User: The target is a PTS EIIB type-4 domain-containing protein: MVKYLRVDERLLHGQVAVTWINQVSPTSILIANDEIMENEVAKMALKMVKPAGINLAIRSVDDGAKLLNDPRTEKLQVFVIVRTVQDALRLVRQTTGIQHINIGGIKKKEGSRLVGAAVYVNDDDIETIKKLVEEVGSVEFQMVPADTPKSAKNIL

The starting nanobody, numbered sequentially along its chain, is: QVKLEESGGGLVQAGGSLRLSCAASGSTSLIDTMGWFRQAPGKEREFVADIRWSDDSTYYADSVKGRFTIYRDNYKNTVYLQMNSLKPEDTAVYYCNAKANLFDGNYWGQGTQVTVSS

In silico complex, binder last:
């Protein structure tokens, strides 16, 4: 079961490993990103920050969807991490059972504006988030678990 | 995660036989493959044999083909290595290994010593 899907531009980093993993309490982590599959150094760095006793898979977005659709994941508590809201939408459309999406951190880029504590979105991001709100229903901005989550449907 | 426990090692004369056992516990539903590796003093760990969980297909290193047989108990998540016609060069620490590829899991036991005397 997908327990939680987080959008984080840095994928899995110290704050995610300590703060969100403790809150989510997953059995398993899926990092789904196409670009990282061609970067062995980046994959090794992610494996090195993995908490002990938690399963970790690093996959392309499409192969991540295949993993989530495997019946063996039904007994697992899967924490899914993607880099972008566009990749989150790709997973949602290729799977079932994603019910909670957290948008944690998106850095400033050309044409972006601030919509959360540390979330900068351009027009393409906004369009994608609106589709996620329609298709998933629970889409929230929240940088750390201690923050009050802000519903995306109420802000955009 | 998967925990592996080996047993069955010991001292045996050349030409003799031993059976190693490896019991898996924990997230055993994720196991794709279980098998054995060995490491002699001063050498790299080398593959011995494995068995695929889905269809019981088996694979052997050339050095052990015809002498070693790997098989599993369908109900106990346990893999056995029957070692026949043992030679002094089979002397090593034998390690159980389990692979759970869905989440890139790769698990090892503590090892069991096999010593073949001439």

All structures and binding outcomes here are computed predictions, not measurements.

With this nanobody as the template, will aspartate 55 to glycine plus asparagine 101 to tyrosine let it engage the target more strongly?

Advisor: No, less strongly, by prediction. The binder's Asp55 in CDR2 has no steady contact, while Asn101 in CDR3 makes a backbone hydrogen bond to target Arg59. The mutant cannot be placed reliably, so neither mutation can be singled out.

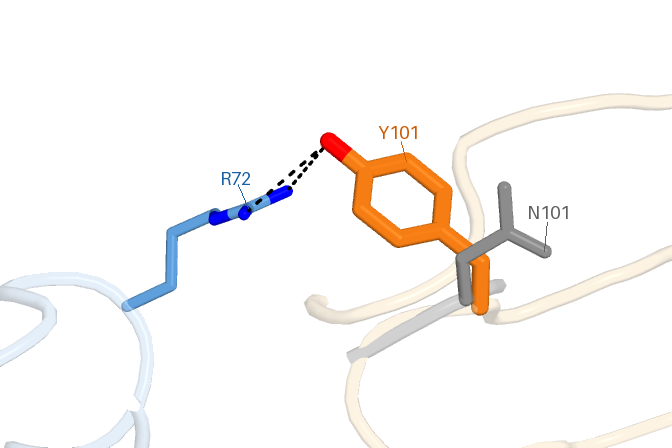
Asparagine 101 to tyrosine near target Arg72, with the old side chain gray, the new one orange and target residues blue. These views use one predicted model apiece and draw its polar contacts as dashes; some don't hold up in repeat predictions, and the text doesn't count them.

User: Is binding diminished by serine 29 to aspartate plus leucine 102 to phenylalanine?

Advisor: Yes, predicted binding is greatly diminished. Ser29 in CDR1 only grazes target Arg72, but Leu102 nestles against target Leu67, Asp70 and Arg72. A rigid ring may fit poorly there, though the mutant's placement is too uncertain to tell.

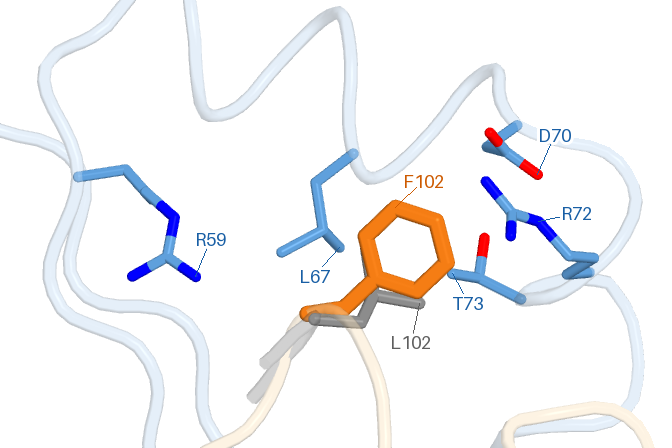
Leucine 102 to phenylalanine among target Leu67, Asp70 and Arg72.

User: Is aspartate 32 to tryptophan predicted to strengthen or weaken binding?

Advisor: To weaken it sharply. Asp32 in CDR1 forms a salt bridge with target Arg72. A bulky, neutral indole cannot replace that charge pairing, which probably explains why no convincing complex emerges.

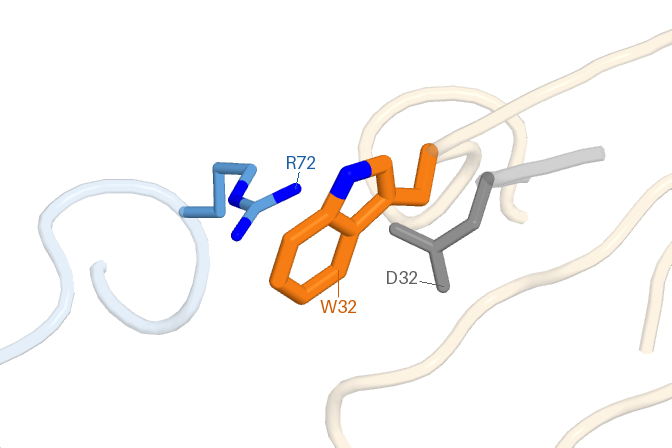
Aspartate 32 to tryptophan beside target Arg72.

User: What happens to binding with leucine 30 to phenylalanine, phenylalanine 103 to valine and tyrosine 107 to leucine?

Advisor: It likely goes far down, with no dependable pose predicted. In the template, Leu30 touches target Leu76, Tyr107 hydrogen-bonds to target Asn55, and Phe103 lies across target Ser28, Asn55, Leu56, Ala57, Leu67 and Leu76. Valine may be too small for that patch, but the other mutations could also matter.

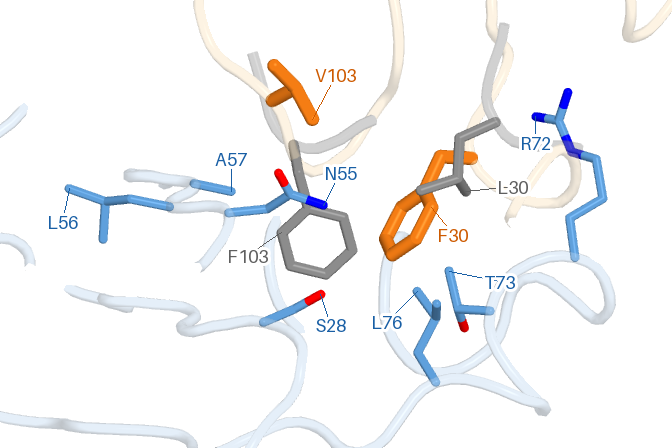
Phenylalanine 103 to valine and leucine 30 to phenylalanine, with target Asn55, Leu56 and Leu76.

User: I need a binder at least as good as the template. Does alanine 100 to serine plus glycine 105 to asparagine clear that bar?

Advisor: Yes, it is predicted to surpass it, and becomes the template. In CDR3, position 100 has no steady contact before or after. Asn105, unlike the glycine, hydrogen-bonds to target Asn55 and the Leu56 backbone. Binder Gln1 and Asp104 also gain bonds to the backbone of target Gly53 and Leu56, respectively, while Asn101 trades target Arg59 for Arg72. The new amide plausibly secures the loop along the target strand, though neither mutation is tested alone.

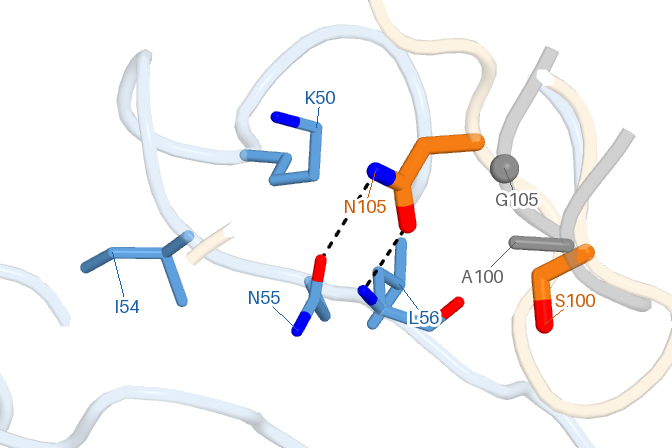
Glycine 105 to asparagine and alanine 100 to serine, with target Asn55 and Leu56.

User: Hypothetically, would leucine 102 to valine, phenylalanine 103 to tyrosine and aspartate 104 to asparagine make binding worse or better?

Advisor: Much worse, in the prediction. Asp104 hydrogen-bonds to the backbone of target Leu56 and Ile58 and forms a salt bridge with target Arg59. These conservative-looking mutations remove that charge, shorten the leucine and add a hydroxyl to a closely packed ring. With no trustworthy pose, their effects cannot be separated.

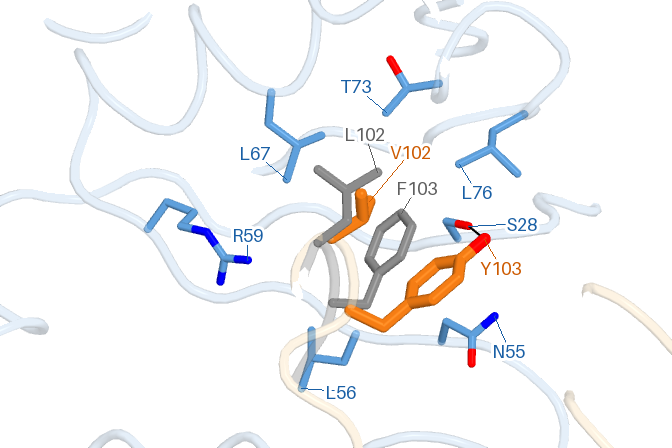
Phenylalanine 103 to tyrosine and leucine 102 to valine, with target Asn55, Arg59 and Leu67.

User: Will leucine 102 to asparagine plus tyrosine 107 to histidine let the binder engage more strongly?

Advisor: No, far less strongly, as modelled, and its position becomes uncertain. Asparagine puts a polar amide where Leu102 offers a hydrophobic surface, and histidine may not reach target Asn55 as Tyr107 does.

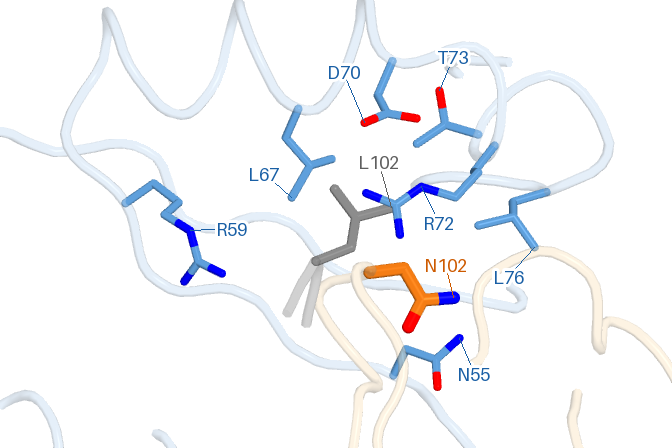
Leucine 102 to asparagine, laid onto the earlier design's pose, with target Leu67, Asp70 and Arg72.

User: Is binding diminished by aspartate 104 to valine plus tyrosine 107 to serine?

Advisor: Yes, severely, and no reliable complex is predicted. Valine cannot pair with target Arg59 as Asp104 does, and serine is probably too short to reproduce the tyrosine's packing and hydrogen bond with target Asn55.

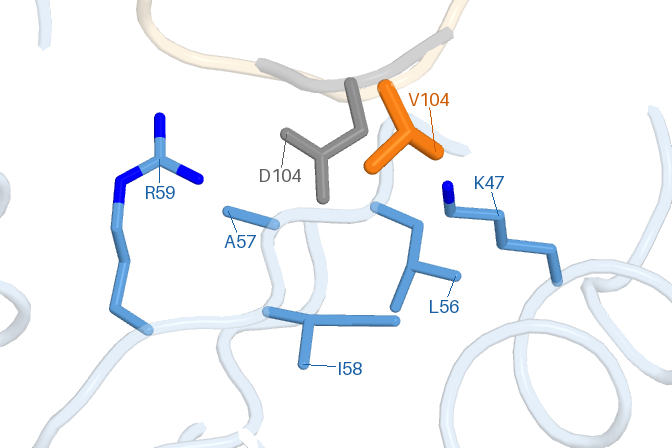
Aspartate 104 to valine near target Leu56, Ile58 and Arg59.

User: Is asparagine 101 to glutamate plus phenylalanine 103 to serine predicted to strengthen or weaken binding?

Advisor: To weaken it. Of the broad target patch under Phe103, serine touches only Asn55. Position 101 swaps its bond to target Arg72 for a backbone bond to Arg59, which binder Leu102 loses. New packing against target Thr73 and Ala57 apparently fails to compensate.

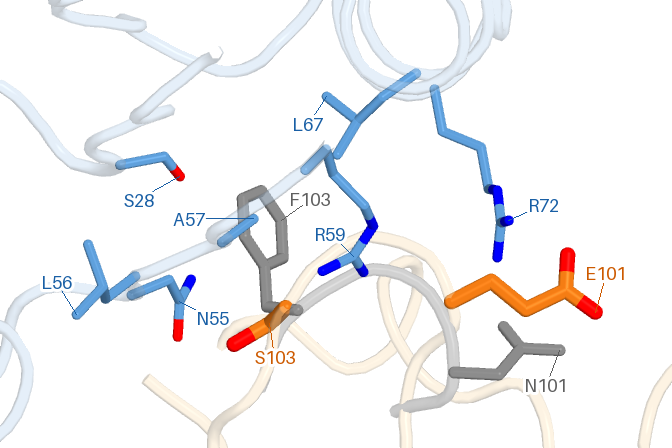
Phenylalanine 103 to serine and asparagine 101 to glutamate, with target Asn55, Arg59 and Arg72.

User: What happens with asparagine 101 to serine, leucine 102 to arginine and phenylalanine 103 to methionine?

Advisor: Binding is expected to drop steeply. Asn101 and Leu102 both contact target Arg72, which might repel an incoming arginine, and methionine lacks the flat face of Phe103. There is no credible pose to confirm either idea.

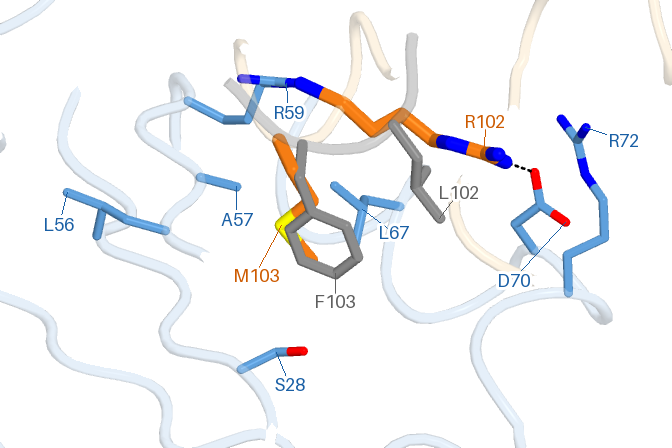
Phenylalanine 103 to methionine and leucine 102 to arginine, with target Leu56, Asp70 and Arg72.

User: Does a mutant with serine 27 to alanine, leucine 102 to phenylalanine and phenylalanine 103 to arginine at least match the template?

Advisor: No, it is predicted to fall far short, without a clear binding mode. Ser27 only brushes target Leu76, whereas Leu102 and Phe103 pack extensively. Burying arginine's charge near target Leu56 and Ala57 could be costly.

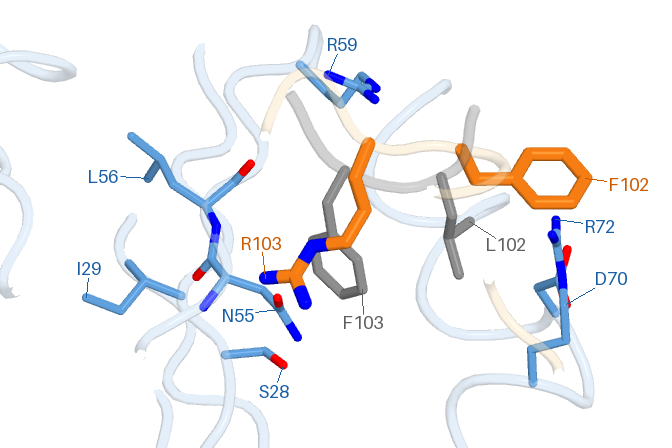
Leucine 102 to phenylalanine and phenylalanine 103 to arginine, laid onto the earlier design's pose, with target Ser28, Leu56 and Arg72.

User: Would leucine 102 to proline make binding worse or better?

Advisor: Far worse, by prediction, leaving the pose unresolved. Besides packing, Leu102 makes a backbone hydrogen bond to target Arg59. Proline lacks an amide hydrogen and constrains the backbone, so it may disrupt both roles.

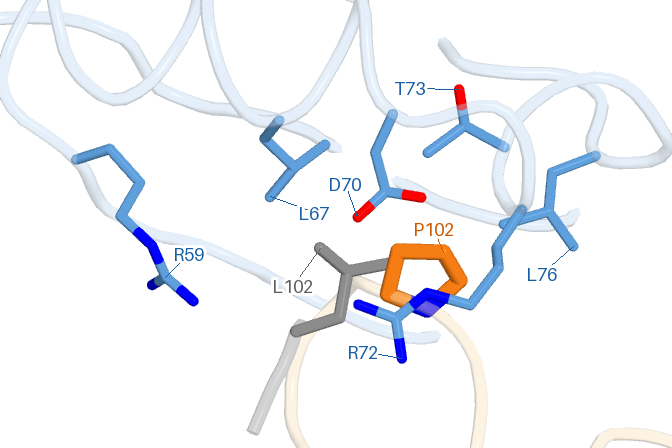
Leucine 102 to proline near target Arg59, Leu67 and Arg72.

User: Will asparagine 106 to glycine let the binder engage more strongly?

Advisor: Yes, more strongly, as computed, and this mutant becomes the template. The contacts do not explain why: neither residue steadily touches the target, and binder Leu102 loses contact with target Leu67. Glycine's flexibility may ease strain in CDR3.

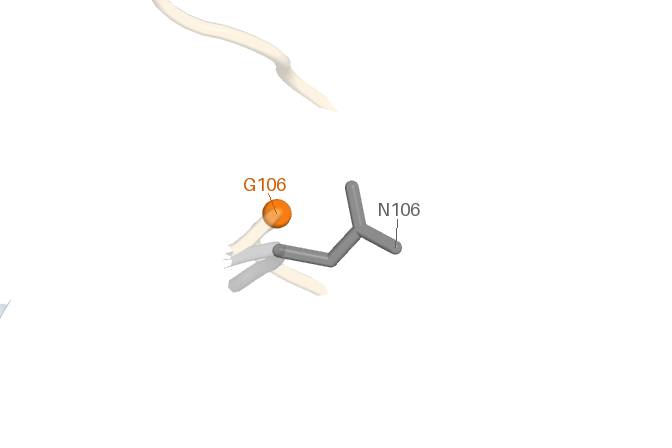
Asparagine 106 to glycine, with no target residue close enough to draw.

User: Is binding diminished by serine 29 to aspartate plus tyrosine 107 to leucine?

Advisor: Yes, predicted binding is diminished. Asp29, like the serine, only skims target Arg72 and forms no salt bridge. Leu107 loses the tyrosine's hydrogen bond to target Asn55, a plausible cost despite added packing by binder Leu30 and Asn105.

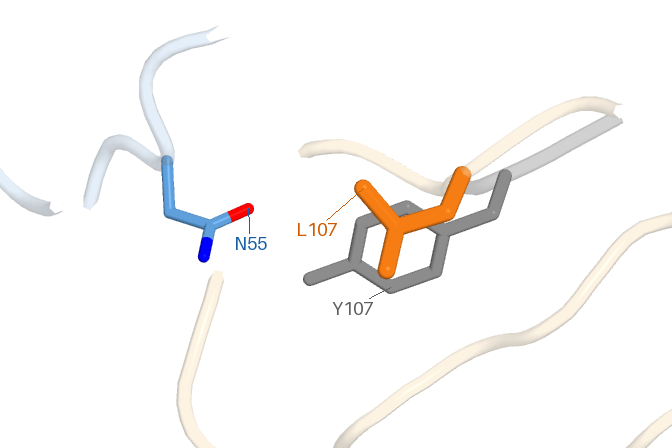
Tyrosine 107 to leucine beside target Asn55.

User: Is asparagine 101 to tyrosine plus aspartate 104 to tyrosine predicted to strengthen or weaken binding?

Advisor: To weaken it greatly, with no well-defined complex. In the template, Asn101 bonds to target Arg72, while Asp104 rests against target Lys47 and ties into Leu56, Ile58 and Arg59. A large neutral ring probably suits the aspartate's polar niche poorly.

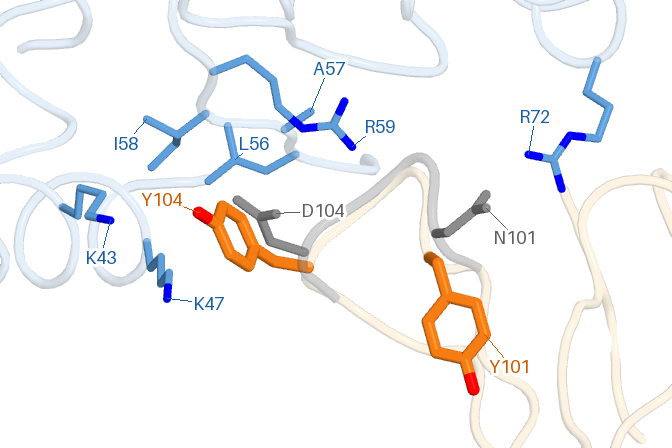
Aspartate 104 to tyrosine and asparagine 101 to tyrosine, with target Lys47, Arg59 and Arg72.

User: What happens to binding with leucine 102 to tyrosine?

Advisor: It is expected to go down. Tyr102 keeps the leucine's contacts, adds target Leu67 and Thr73, and hydrogen-bonds to target Asp70. However, binder Asn101 loses its bond to target Arg72, and Phe103 leaves target Ala57. The larger ring seems to gain contacts at its neighbours' expense.

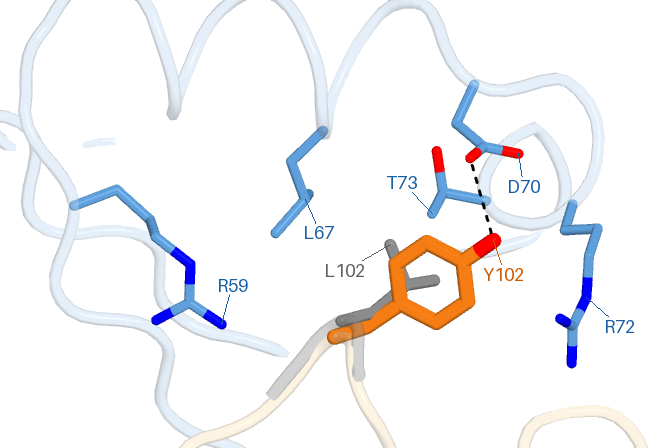
Leucine 102 to tyrosine among target Leu67, Asp70, Arg72 and Thr73.

User: Is a mutant with threonine 33 to valine, aspartate 55 to glycine and asparagine 101 to tyrosine at least as good as the template?

Advisor: Yes, it surpasses it in predicted binding and is carried forward. Binder positions 33 and 55 have no steady contacts before or after. Tyr101 gives up the bond to target Arg72 and just grazes Arg59, while binder Ser29 gains a backbone bond to target Arg72. Gly55 with Tyr101 fares worse in the starting nanobody, so the difference may come from Val33, the intervening CDR3 mutations or both.

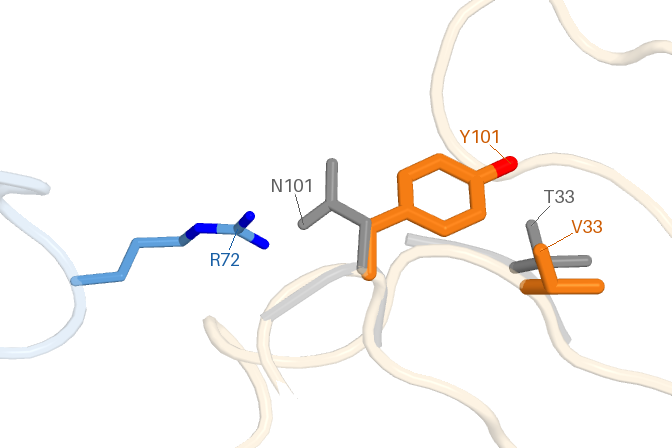
Asparagine 101 to tyrosine and threonine 33 to valine, with target Arg72.

User: Which design is best overall, and what does this target want from a binder?

Advisor: The best design, predicted to bind far better than the start, is: QVKLEESGGGLVQAGGSLRLSCAASGSTSLIDVMGWFRQAPGKEREFVADIRWSGDSTYYADSVKGRFTIYRDNYKNTVYLQMNSLKPEDTAVYYCNAKSYLFDNGYWGQGTQVTVSS

It carries Val33, Gly55, Ser100, Tyr101, Asn105 and Gly106, and its interface is modelled with confidence.

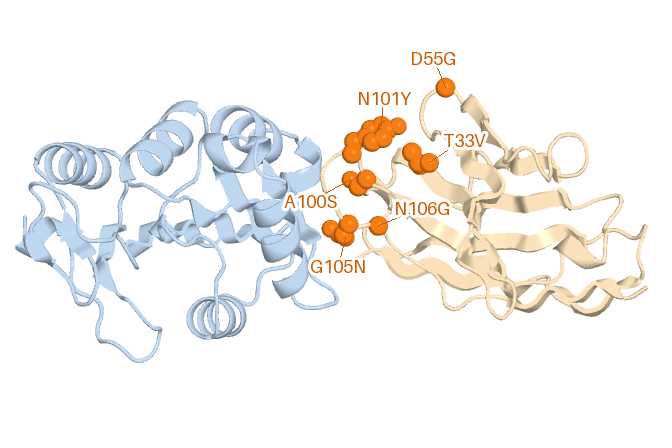
The final complex, with the target pale blue, the binder pale orange and side chains that differ from the start as orange spheres.

The predictions favor a CDR3 that follows the target strand from Asn55 to Arg59. Binder position 102 suits leucine, against target Asp70 and Arg72, and 103 suits phenylalanine, spanning the patch around target Leu56, Ala57 and Leu76. Asp104 supplies a negative charge for target Arg59, while Asn105 and Tyr107 hydrogen-bond to target Asn55. In CDR1, hydrophobic Leu30 covers target Leu76, and Asp32 holds target Arg72, helped by backbone bonds from Ser29 and Leu30.

The predictions disfavor tryptophan at binder position 32 and proline or tyrosine at 102. Every mutant altering Phe103, Asp104 or Tyr107 also fares worse, though always with other mutations present. They favor keeping that core and varying the positions around it, as with glycine at 106.